User: What surface does this nanobody cover on its target, a bacterial PepSY domain-containing protein?

Target: MPDRTTLCVGDRIRLLAVPACDLAQREREIAAGNVNPNATATVIERIIANDPIVTIERVDKFGAAWFEVEFAEADGIHYHSLTILDDESWERLDP

Starting nanobody: QVQLQESGGGLVQAGGSLRLSCAASGSIEDFAVVGWYRQAPGKEREFVAGITFFGRTLYADSVKGRFTISRDNAKNTVYLQMNSLKPEDTAVYYCAVGVGRYFSLSSLVNLPPDYWGQGTQVTVSS

In silico complex, binder last:
């Protein structure tokens, strides 16, 4: 099982899938009639489709590893920040 | 258990300055995104400025160039420096924080953050 507590700033990872919790949350929002269900799942799908390799840019005091991606939109560049879960949705890349 | 407390509001003449502070109790590392919002009497609450954990900032057009948001993670505090104040800036100002594992700076404009302070009044007299 991948362990996010070993990630450091500068490490590269590959996103493999949308985490199961985000997929489950999207299904709940769809069932509730939400027209914009779970943005987290959608952004992760977009990252994987565009370039699944991301760089860890911060590890907070609780050990959560964060990365940031940017996408060009009609009104400018939008920034998205996410943390990594302790699950099989990602893998560390070897140097 | 996030508790937010705004301070620094008050009465000021047009053209003057105020610095608002938003102090947080609990773990600041949960605050990947922090925003300032304001609500004038009879109007909807509107976005003023936001800052991410990575230091990215976004400002409403009405305040760009006059207001500056900054963040001191060691003190669990976010500041809003308000310069060149106008009577139109009169409002209750709220800080708000998003928690969780995903944030987008652009979404602060339209999506309510998870936790809100009680607000501090800013009154700008002509």

Expert: It covers a face built from strands, with helices and loops alongside. The binder's CDR3 pairs with the target strand around Y79 to T83, while CDR1 and CDR2 lie near the target's R58, W66 and E68. Numbering is sequential along each chain, without an antibody scheme. All structures and binding changes here are computed predictions, not observations.

User: The first trial is F54W/Y102S/L105V. Is that a stronger binder, a weaker one, or no change?

Expert: Weaker, by prediction, so the start remains the running best. There, F54 in CDR2 rests against the target's E57, R58, W66, F67, E68 and S81. In CDR3, Y102 nestles among the target's A39, T40, V43, H80 and L82, and L105 makes a backbone hydrogen bond with its Y79. The variant has no reliable placement, and no swap can be blamed individually.

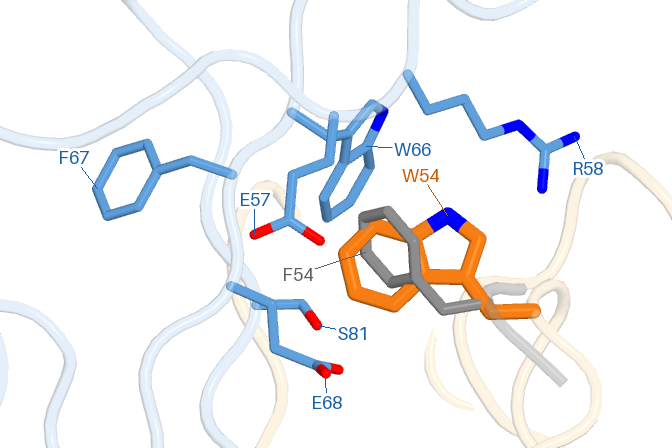
F54W near the target's R58, W66 and E68, with the old side chain gray, the new one orange and target residues blue. Only one of the repeated predictions is pictured each time, with dashes for its possible hydrogen bonds; the text follows the consensus of the predictions, so the two can differ.

User: What does R101K/Y102W/S106A do to the binding of the running best?

Expert: It is predicted to impair binding greatly. Before these CDR3 swaps, R101 forms a salt bridge with the target's D22, and S106 hydrogen-bonds to its H78. Lysine keeps the charge but lacks arginine's broad bonding group, tryptophan is bulkier than tyrosine, and alanine has no hydroxyl. Any could matter, but the new pose is too uncertain to tell.

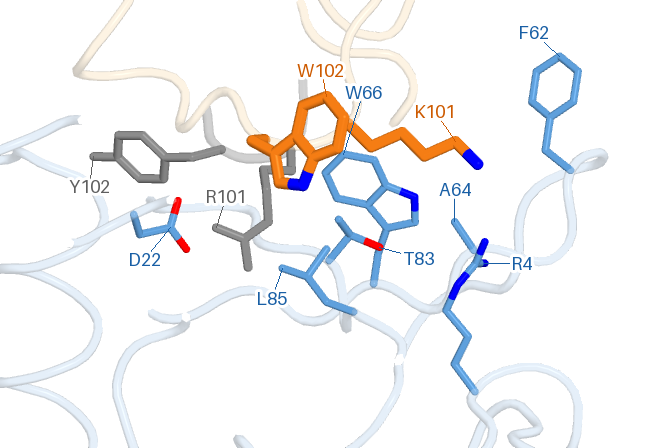
Y102W and R101K, with target residues including D22, W66, T83 and L85.

User: Is S106Q affinity-enhancing, affinity-reducing or neutral?

Expert: Affinity-enhancing in the prediction, and it becomes the running best. Glutamine still leans on the target's H78, but trades serine's hydrogen bond to that residue for bonds to the backbone of I77 and Y79. Its longer reach and amide tip probably suit the exposed strand edge.

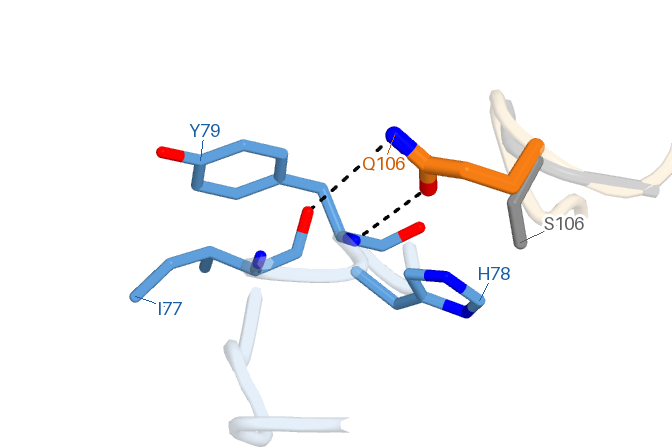
S106Q beside the target's I77, H78 and Y79.

User: Where does E29F/F54V/P113G fall: stronger, weaker or unchanged?

Expert: It is computed to be weaker and is dropped. V54 keeps the target's E57 and E68 but loses the rest of phenylalanine's patch, while the binder's L105 gains contact with Y79. Position 29 in CDR1 goes from grazing the target's D60 to grazing F62, and 113 in CDR3 has no lasting contact either way. The lost surface may contribute, though nothing isolates it.

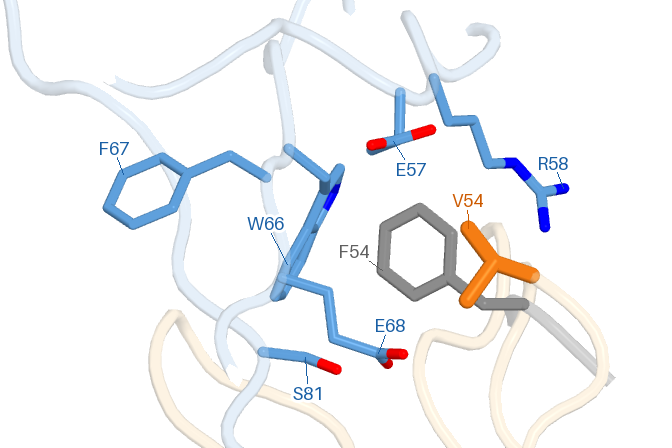
F54V with the target's E57, R58, W66 and E68.

User: Explain the effect of F54L/S104A/V109R on binding.

Expert: It enhances predicted binding, and all three swaps join the running best. L54 also keeps only the target's E57 and E68, and the binder's L105 again settles against Y79. In CDR3, position 104 only brushes the target's Y79 and H80 before and after, and 109 stays off the interface. These contacts resemble the previous trial's, so they don't explain the gain, but a ring at 54 appears dispensable.

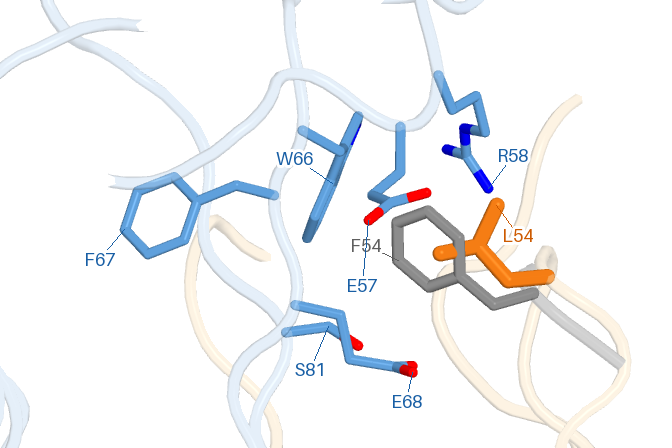
F54L with the target's E57, R58, W66 and E68.

User: How would you classify S107I?

Expert: As affinity-reducing, according to the model. S107 in CDR3 hydrogen-bonds to the target's N38, which isoleucine merely skims, and the binder's L105 loses its packing against Y79. A small polar side chain seems better suited beside that asparagine, so serine stays.

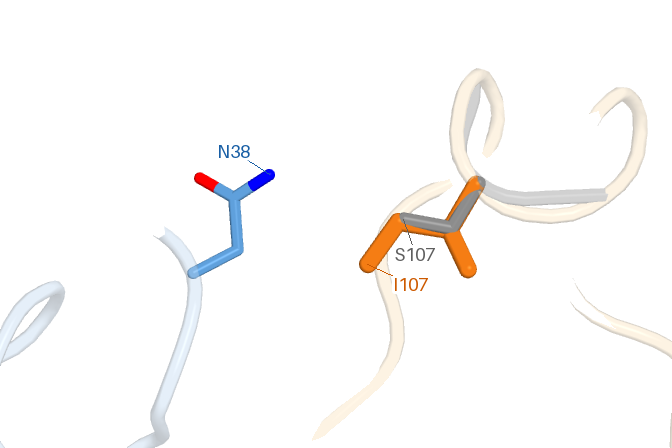
S107I next to the target's N38.

User: Sort E29G/D30S/Y102R: stronger, weaker or no change?

Expert: A much weaker binder is predicted. In the running best, E29 and D30 of CDR1 form salt bridges with the target's K61. Both vanish, leaving G29 faintly touching F62 and S30 hydrogen-bonded to D60. R102 bonds to the target's T40 but gives up V43 and H80. The binder's T52 gains a bond to E68, which apparently cannot offset losses in two loops.

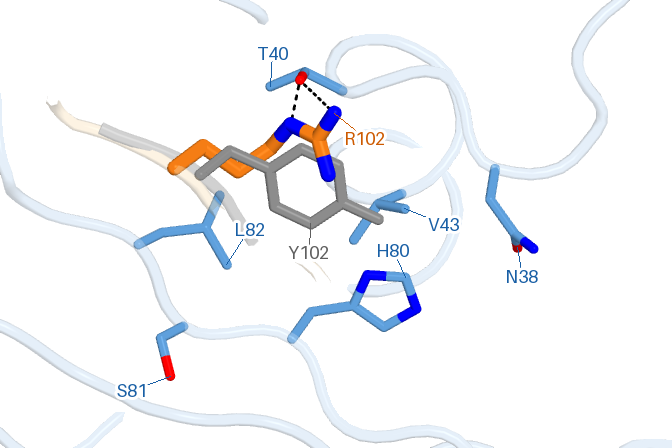
Y102R among the target's T40, V43, H80 and L82.

User: What happens to binding with A32I/L105F/Q106L?

Expert: Modelled binding is severely impaired, and no dependable pose emerges. A32 in CDR1 sits against the target's W66, and L105 against its Y79, so larger side chains might crowd either spot. Leucine at 106 also lacks the amide that bonds to the target's backbone. Their separate costs are unknown.

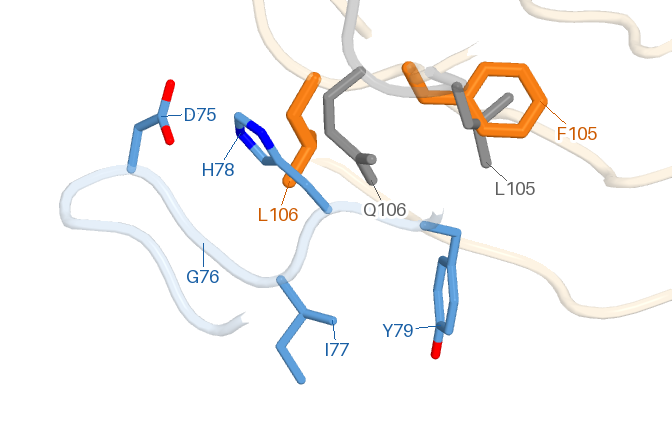
Q106L and L105F by the target's I77, H78 and Y79.

User: Does D30S/A32V/Y102F enhance affinity, reduce it, or leave it alone?

Expert: It sharply reduces predicted affinity. F102 keeps tyrosine's packing but, without the hydroxyl, loses the hydrogen bond to the target's H80. S30 exchanges the K61 salt bridge for contact with F62, V32 still meets W66, and the binder's T52 again bonds to E68. The missing polar links are plausible causes, though valine's bulk could also count.

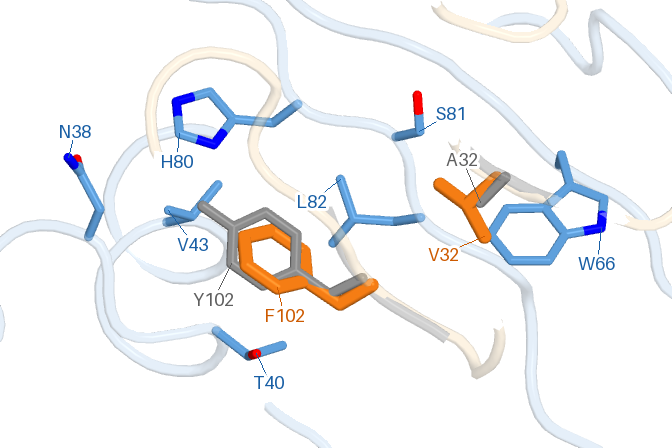
Y102F and A32V, with the target's T40, V43, W66, H80 and L82.

User: Which bin does T52S belong in?

Expert: Essentially no predicted change, so the running best keeps threonine. This CDR2 residue scarcely reaches the target's E68, and serine is just as marginal against E68 and S81. Removing a methyl group from so loose a contact probably matters little.

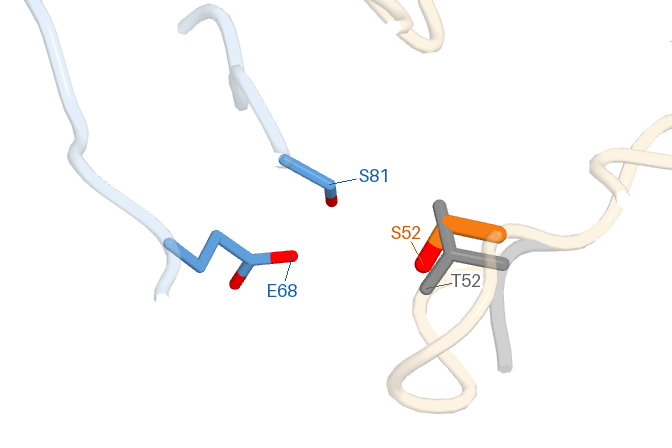
T52S near the target's E68 and S81.

User: What does L105P do to binding?

Expert: It is expected to impair binding heavily. Proline still lies against the target's Y79, but the backbone hydrogen bond disappears, consistent with proline having no amide hydrogen to donate. The binder's F53 gains contacts with R58 and D60, yet these seem a poor substitute for intact strand pairing.

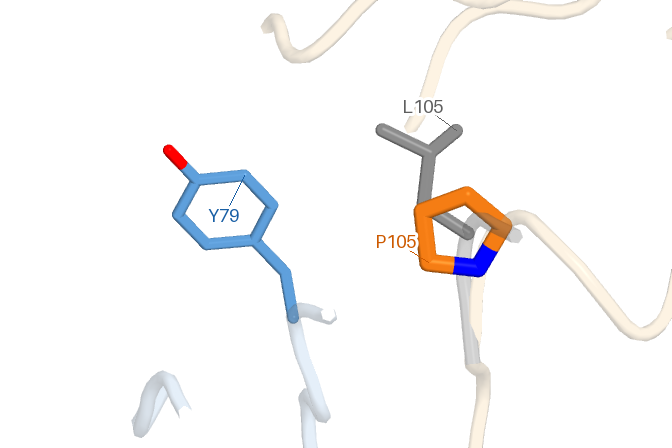
L105P against the target's Y79.

User: Classify L54M/G100L/F103V for affinity.

Expert: Strongly affinity-reducing, as computed, with no trustworthy pose to inspect. Beforehand, L54 touches the target's E57 and E68, G100 in CDR3 just brushes W66, and F103 pairs its backbone with S81. Replacing a flexible glycine and adding a branched valine might distort CDR3, but that is conjecture, and methionine may contribute too.

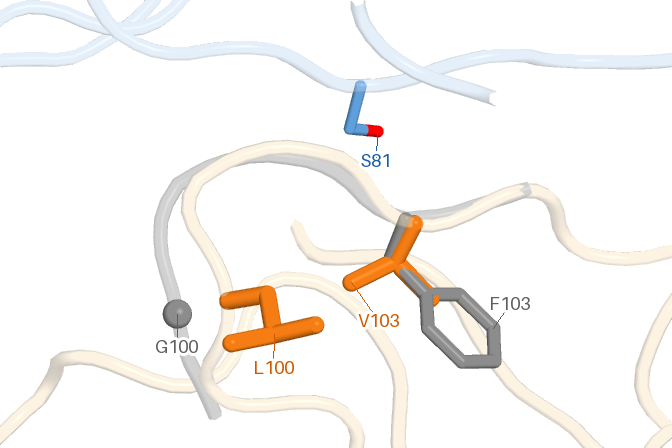
F103V and G100L, with the target's S81.

User: Is R101G a stronger binder, a weaker one, or the same?

Expert: Far weaker in the prediction, and the model cannot place it with confidence. R101 bridges to the target's D22, hydrogen-bonds to the backbone of T83, and lies along T83 and L85. Glycine removes the charge and packing while loosening the backbone. As a lone swap, it points to arginine as an anchor.

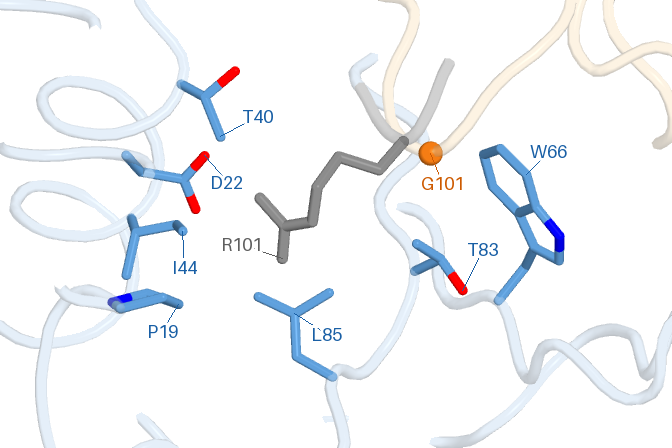
R101G with target residues including D22, T83 and L85.

User: How does Y102K affect binding?

Expert: It greatly impairs predicted binding. Lysine still touches the target's T40, V43, H80 and L82, bonds to H80, and adds a bond to the backbone of N38. The binder's E29 even gains one to R58. The contacts alone don't explain the drop; perhaps a flexible, charged chain suits this partly hydrophobic pocket less than a rigid ring with a hydroxyl.

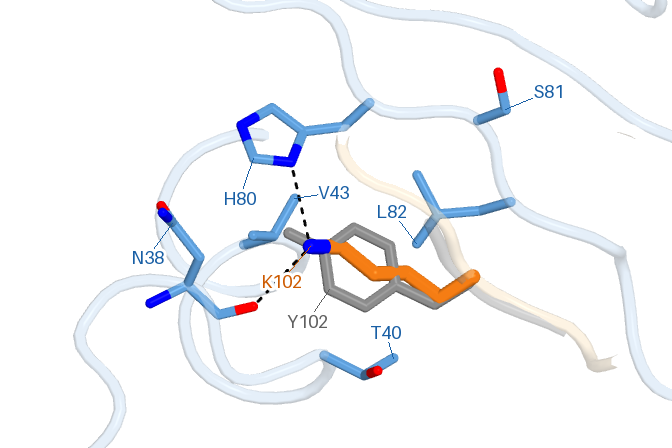
Y102K among the target's N38, T40, V43, H80 and L82.

User: Is T52Y/R56W/R101Y enhancing, reducing or neutral?

Expert: Predicted affinity is greatly reduced, and the placement becomes uncertain. R56 in CDR2 forms salt bridges with the target's E68 and E70, as R101 does with D22. Neutral aromatics cannot replace those charge pairs, and tyrosine adds bulk at 52. The loss at 101 could suffice, so this says little about the others.

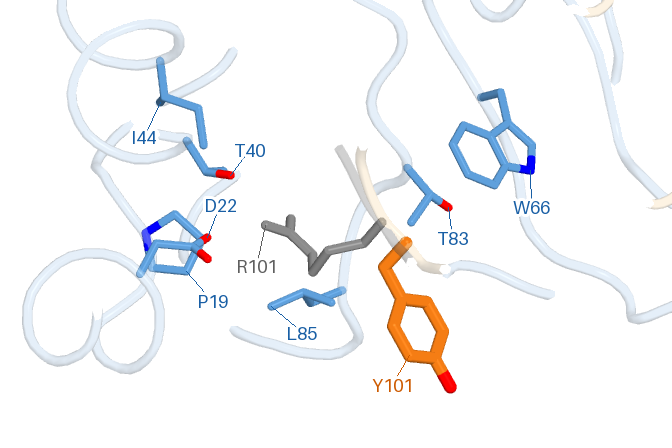
R101Y with target residues including D22, T83 and L85.

User: Sort A32M/R56H/Y102L into stronger, weaker or unchanged.

Expert: It is modelled as much weaker. M32 reaches beyond the target's W66 to R58 and S81. H56 stays against Y79 but offers a hydrogen bond to E68 in place of salt bridges. L102 touches A39, T40 and L82 while losing V43 and H80. Weakened charge pairing and a less filled pocket are both possible causes.

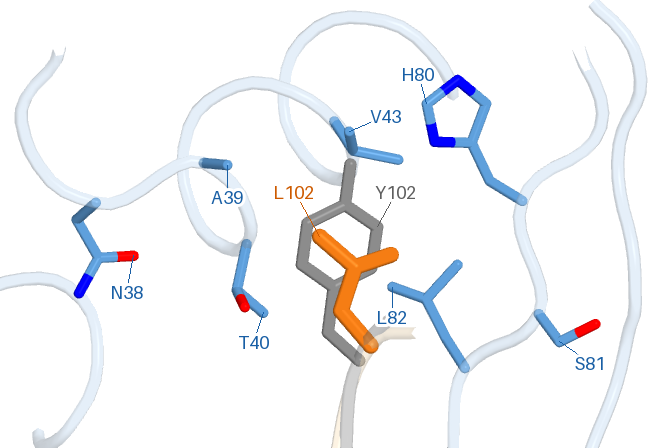
Y102L among the target's A39, T40, V43, H80 and L82.

User: Explain what F53V does to binding.

Expert: It is predicted to enhance binding and becomes the running best. In CDR2, F53 rests only on the target's R58, whereas valine meets W66 as well. The binder's L54 now reaches R58 and F67, and its R56 lies against E68. The smaller side chain probably lets the loop settle closer.

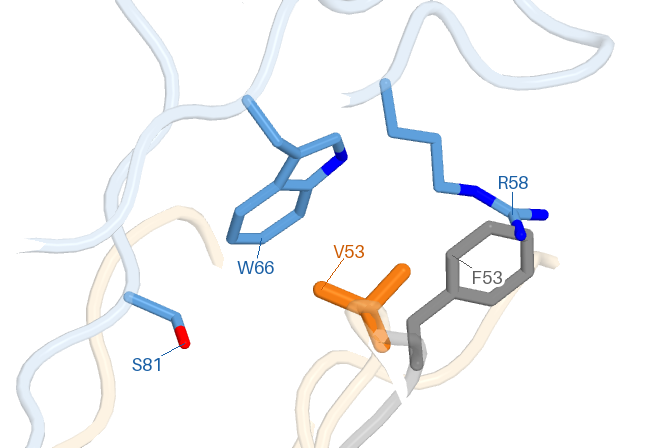
F53V beside the target's R58, W66 and S81.

User: And how is F103L classified?

Expert: Affinity-reducing in the model, so phenylalanine stays. The backbone bond to the target's S81 survives, but the binder's D30 loses the salt bridge it now has with R58, along with its approach to the like-charged D60. The ring may help position the loops, though the local contacts don't show how.

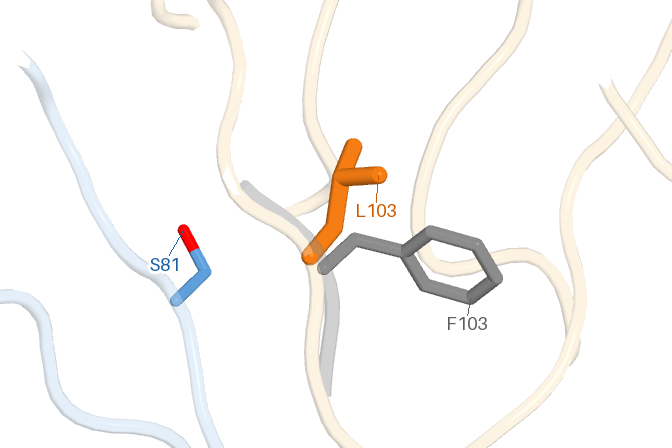
F103L at the target's S81.

User: Which design is best overall?

Expert: The one carrying F53V/F54L/S104A/Q106 in place of serine, plus V109R. It is predicted to bind far better than the start, with moderate confidence in the interface.

Final nanobody: QVQLQESGGGLVQAGGSLRLSCAASGSIEDFAVVGWYRQAPGKEREFVAGITVLGRTLYADSVKGRFTISRDNAKNTVYLQMNSLKPEDTAVYYCAVGVGRYFALQSLRNLPPDYWGQGTQVTVSS

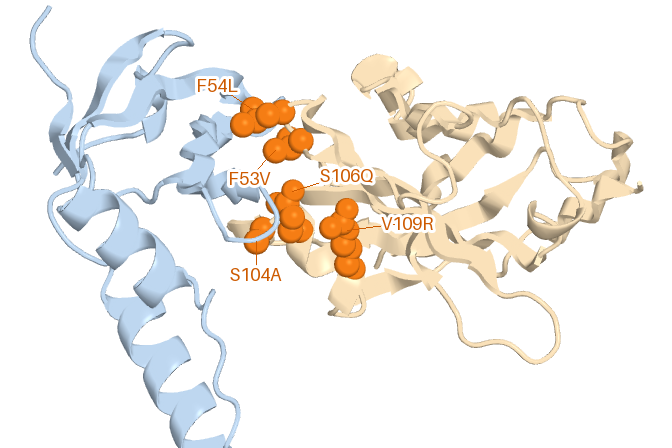
The final complex, with the target pale blue, the binder pale orange and side chains that differ from the start as orange spheres.

User: What does this target want from a binder?

Expert: The predictions favor a CDR3 whose backbone at 101, 103 and 105 pairs with the target's T83, S81 and Y79. They favor arginine at 101 for the target's D22, tyrosine at 102 for the pocket around V43, H80 and L82, phenylalanine at 103, glutamine at 106 for the strand edge, and a small polar serine at 107.

In CDR2, they favor a compact valine at 53 against the target's R58 and W66. Leucine at 54, arginine at 56 facing E68, alanine at 32 and acidic residues in CDR1 are reasonable to keep, though these are only tested in combination.

They disfavor proline at 105, isoleucine at 107, leucine at 103 and replacing R101 or Y102, even when a substitute seems to preserve the contacts.